# Minibinder design against a class A beta-lactamase-related serine hydrolase

The target was a class A beta-lactamase-related serine hydrolase from Chloroflexota.

Target sequence: MTSSAARVLSEPGLDALIAVAHSQLQRGWHTAAQLAVYRDSVRCLDLRIGERAPGVAMDDAARMLWFSATKPLTAICVLMLAERGRIDLDRPIAEVWPEFAQGGKQNCTPRHVLTHRGGFPVFPHDFDWSRIGDWQAVTAATAAIAASWEPGTALGYHPVTYGFALGELIRRVDGRDPRTFMHDELFVPLHMDVSLGVDADRLRDVVPLRAMSEVTFDDPEGTERRTSAMVDRFNAPATLMAQIPAANAIGTADALARFYAMLERGGTLDGVRILGSRTVREAMSLQASTDADRTTGFPSVLGLGMFVGPGFAPFDQPGVFGHSGQQSSVGYADPERGLAVAYVTNGLQEPVVVALRHAEIAAAIIAACDP

Starting binder sequence: MEDPIDKLEKWIDKHESKFSKSQQKTGDKFLDLVEEIPDGGNPLNKLLIPHLVAFFVQFFMFSFNDDFV

Every structure and binding outcome here was computed, and none was measured.

## 1. F56Y

Predicted binding after F56Y was far weaker. The binder's F56, in helix 3, had rested against target residues P351, V352 and A355, whereas the mutant could not be placed reliably. Tyrosine adds a hydroxyl, which may have been hard to accommodate against this nonpolar patch in the starting design. That design remained the baseline.

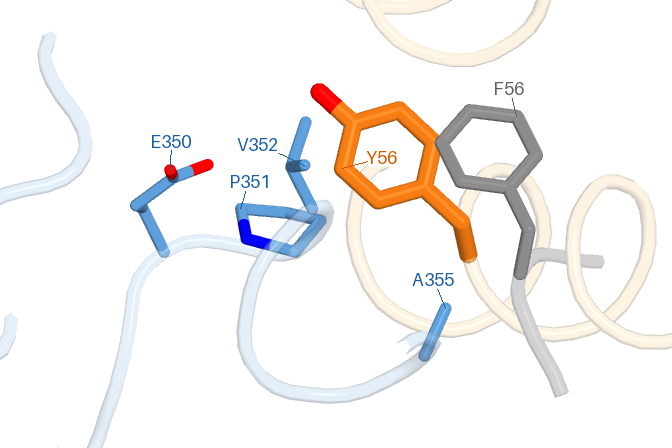
F56Y near target residues E350, P351, V352 and A355, with the old side chain gray, the new one orange and the target's residues blue. Throughout, dashed lines are the polar contacts of just the one model drawn; only those that persist from model to model count as bonds in the text.

## 2. M61K

With M61K installed, the design was predicted to be a superior binder. In helix 3, methionine had touched the target's T296, F298 and F307. Lysine kept the F298 contact and hydrogen-bonded to the backbone of target P299. Its hydrocarbon stem and charged tip plausibly suited an aromatic ring beside an available carbonyl, although contacts also shifted elsewhere. M61K entered the baseline.

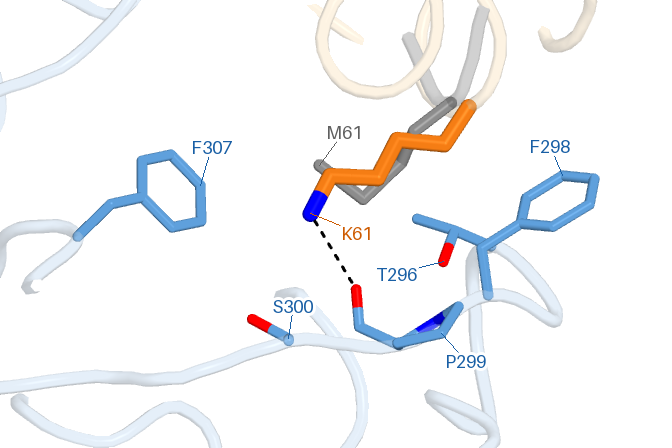
M61K with target residues T296, F298, P299, S300 and F307.

## 3. H51A and D66P

The H51A/D66P mutant was set against the baseline, and its modelled binding was superior. In helix 3, H51 had contacted target A359 and A362; the smaller alanine met A359 and F315. In the binder's tail loop, proline gave up D66's salt bridge to target R225 but stayed against F217. A closer helix fit or a stiffer tail could have helped, but neither swap was tested alone. Both were carried forward.

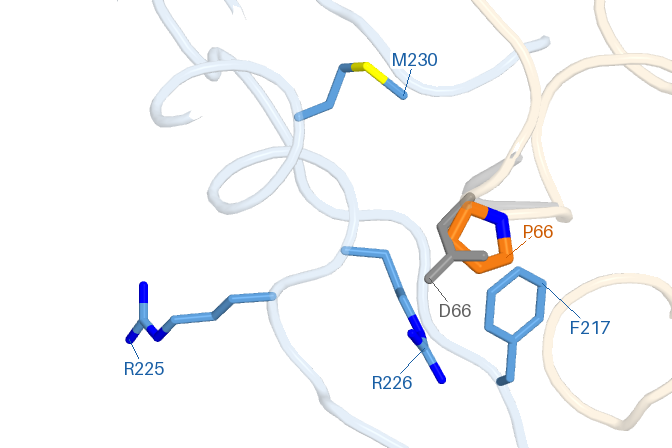
D66P with target residues F217, R225, R226 and M230.

## 4. F30Y and F60I

In the predictions, mutant F30Y/F60I behaved as a severely compromised binder. F30, in helix 2, had leaned on target V352, and F60, in helix 3, on target F298 and P351. No dependable complex emerged. Either the added hydroxyl or the loss of a broad aromatic ring might have disturbed this nonpolar packing. Both swaps were dropped.

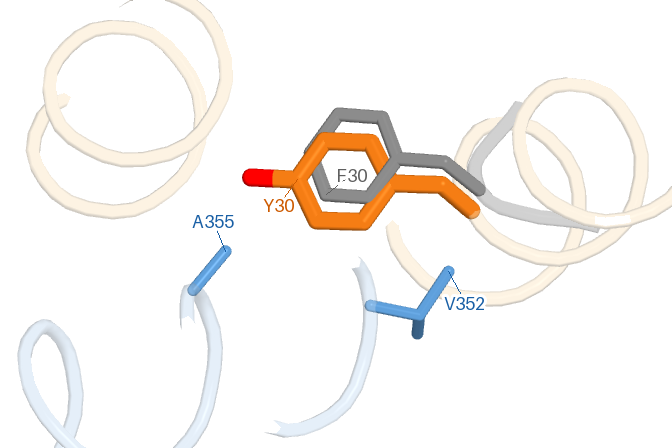
F30Y with target residues V352 and A355.

## 5. K61N

Computed binding after K61N was much weaker. Asparagine kept the contact with target F298, but traded lysine's hydrogen bond to the P299 backbone for packing and a hydrogen bond at target T296. These contacts did not explain so large a drop, though a short polar amide may have been a poor partner for the aromatic ring. The baseline kept K61.

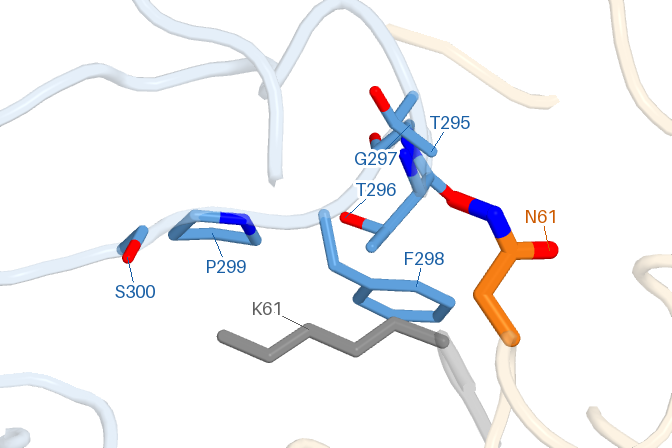
K61N beside the target loop from T295 to S300.

## 6. L44F and F56Y

With L44F and F56Y installed, the design was expected to be a superior binder. In helix 3, L44 had touched target A363, and the larger phenylalanine also reached A364. Y56 retained target P351 and V352 but lost A355.

F56Y alone had fared very badly in the starting design, so its effect evidently depended on the surrounding sequence. Wider coverage of the target's alanines was a plausible benefit of F44, but the gain could not be assigned to either swap. Both joined the baseline.

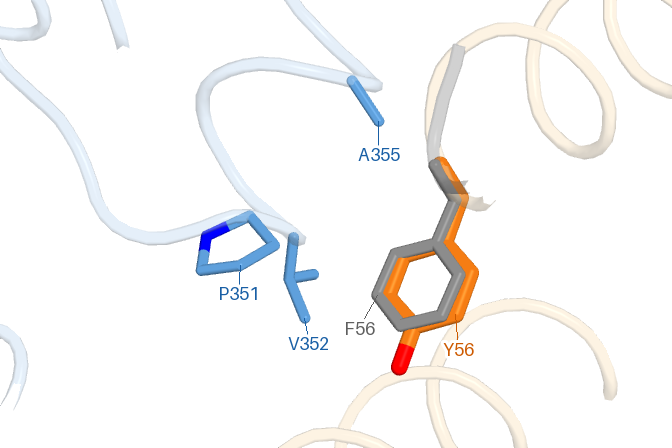
F56Y with target residues P351, V352 and A355.

## 7. Q58F

Compared with the baseline, the Q58F mutant had far inferior predicted binding. Q58, in helix 3, had lain against target F307 and F312 while hydrogen-bonding to S324. The mutant had no trustworthy binding pose. Despite those aromatic neighbours, phenylalanine probably fitted badly, being bulkier and unable to make the hydrogen bond. Q58 stayed.

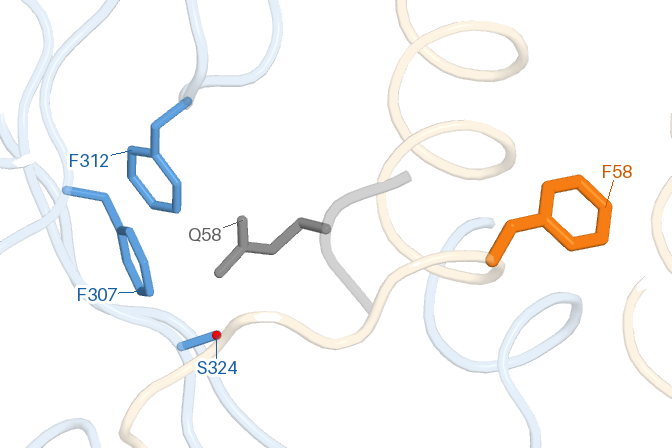
Q58F laid onto the earlier design's pose, with target residues F307, F312 and S324.

## 8. K61P and F68L

Mutant K61P/F68L was modelled as a binder roughly equivalent to the baseline. Proline lost the hydrogen bond to target P299 but touched T296 and F298. In the tail, the binder's F68 had contacted target Y157, P159, T295 and T296, with a backbone hydrogen bond to Q326; leucine kept only Y157.

Binder K21 and S22 also lost their contacts with target D218 and T216, while others formed, including a salt bridge from binder K14 to target D291. Gains may have offset losses, and the P299 bond appeared dispensable in this combination. Neither swap was kept.

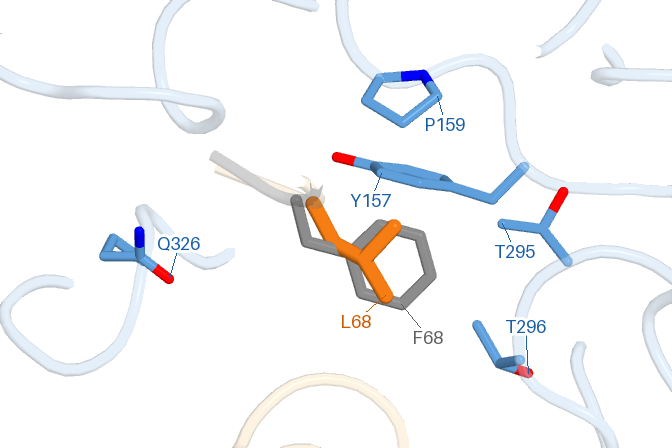
F68L with target residues Y157, P159, T295, T296 and Q326.

## 9. P50E

Predicted binding after P50E was weaker. Both proline and glutamate at this helix 3 position only grazed target P314. The K21 and S22 contacts disappeared again, but they had also done so in the previous, neutral mutant. The contacts therefore left the decline unexplained; the new charge or a change in helix shape might have mattered. P50 was retained.

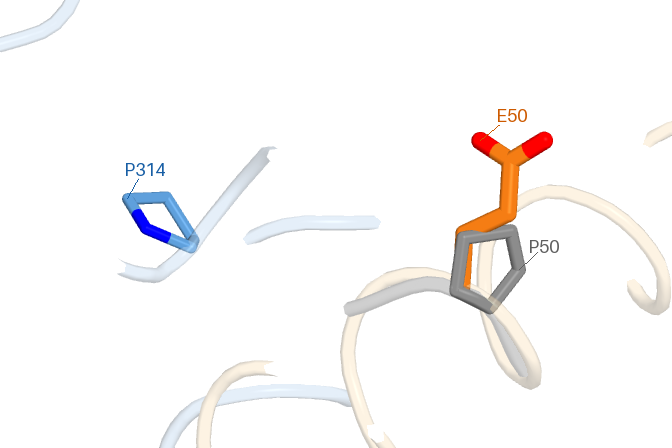
P50E with target residue P314.

## 10. L47I

With L47I installed, the design was computed to be about an equivalent binder. Both isomers, in helix 3, packed against target A363, I366 and A367, suggesting that this nonpolar patch tolerated either branching pattern. The binder's K21 and S22 contacts were lost once more, at no evident cost. The baseline kept leucine.

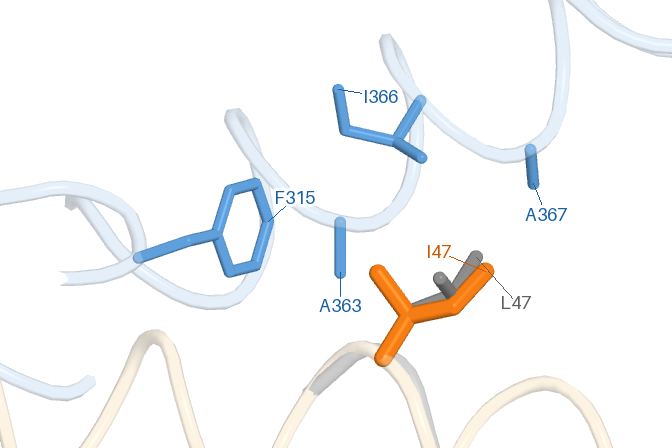
L47I with target residues F315, A363, I366 and A367.

## 11. L52F and V57I

Set against the baseline, the L52F/V57I mutant showed far inferior modelled binding. In helix 3, L52 had nestled against target A355, L356 and A359, while V57 had no consistent target contact. The mutant could not be positioned with confidence. Crowding by the ring at 52 was a reasonable suspicion, but a contribution from V57I could not be excluded. Both swaps were discarded.

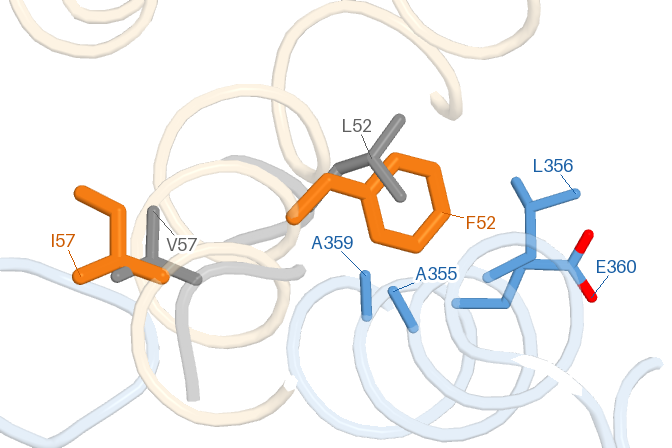
L52F and V57I laid onto the earlier design's pose, with target residues A355, L356, A359 and E360.

## 12. L52K

Mutant L52K was predicted to behave as a badly compromised binder. Leucine's fit against target A355, L356 and A359 gave way to an uncertain pose. Those side chains offered no partner for a charge, so burying lysine there would probably have been costly. L52 stayed.

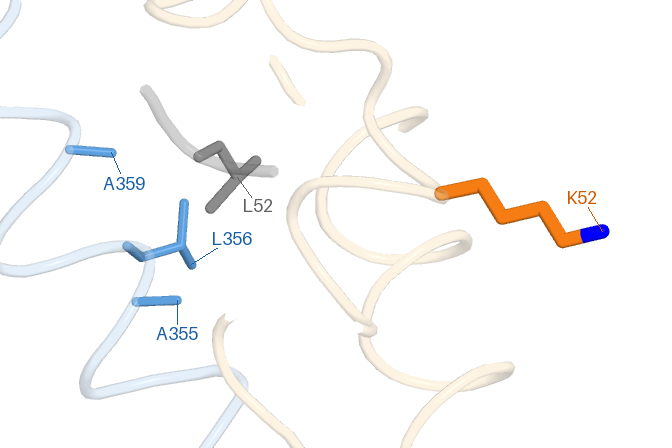
L52K laid onto the earlier design's pose, with target residues A355, L356 and A359.

## 13. F44V

Expected binding after F44V was weaker. Phenylalanine had covered target A363 and A364, whereas valine merely brushed A363 and A367. Alanines project little from a helix, so the binder probably needed a longer side chain to reach them. The baseline kept F44.

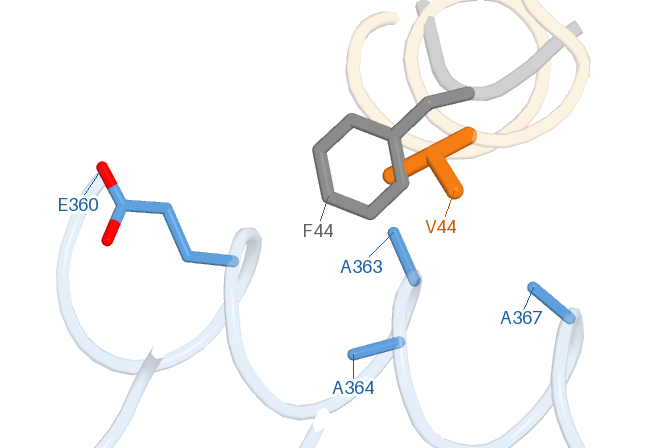
F44V with target residues E360, A363, A364 and A367.

## 14. L52E

With L52E installed, the design was predicted to be a far inferior binder. No credible pose replaced leucine's packing against target A355, L356 and A359. Both charges had now fared badly here, as had the mutant carrying phenylalanine, suggesting a need for a nonpolar side chain of moderate size. The swap was dropped.

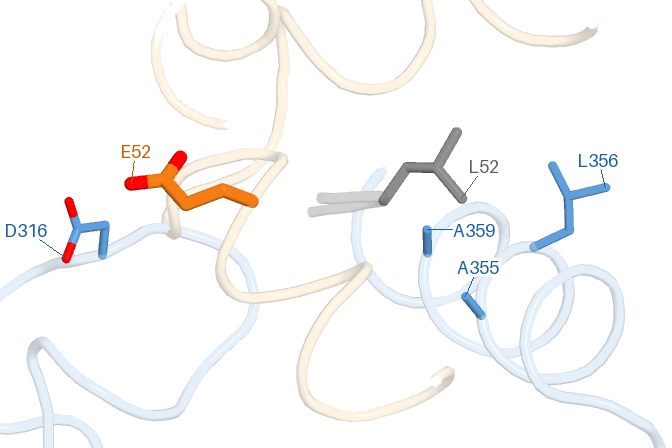
L52E laid onto the earlier design's pose, with target residues D316, A355, L356 and A359.

## The overall best design

The best design was mutant 6, carrying L44F, H51A, F56Y, M61K and D66P. Its predicted binding was far better than the starting design's, and its interface was modelled with confidence.

Final binder sequence: MEDPIDKLEKWIDKHESKFSKSQQKTGDKFLDLVEEIPDGGNPFNKLLIPALVAFYVQFFKFSFNPDFV

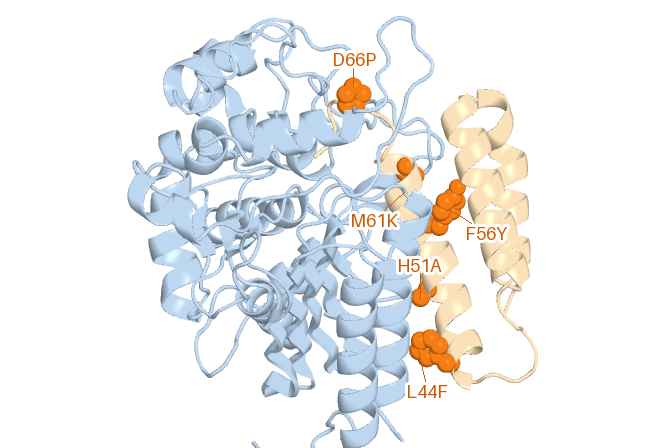
The whole final complex, with the target pale blue, the binder pale orange and the side chains that differ from the start shown as orange spheres.

## What the predictions favored

Binder helix 3 carried much of the interface, laying nonpolar side chains along the target helix from P351 to A367. The predictions favored phenylalanine over valine at binder position 44, leucine or isoleucine at 47, and leucine at 52. Binder F55 and F59 packed around target V330 and H358, and V69 hydrogen-bonded through its backbone to target S68 and Q326, but these binder residues were never varied.

At the target's aromatic loops, the predictions favored residues combining packing with a hydrogen bond: binder Q58 reaching target S324, and K61 lying against target F298. Binder A51 and P66 were supported only as a pair, and Y56 only in the later design alongside F44.

The swaps to avoid were a charge at binder position 52, glutamate at 50, phenylalanine at 58, asparagine at 61, and the pairs F30Y/F60I and L52F/V57I.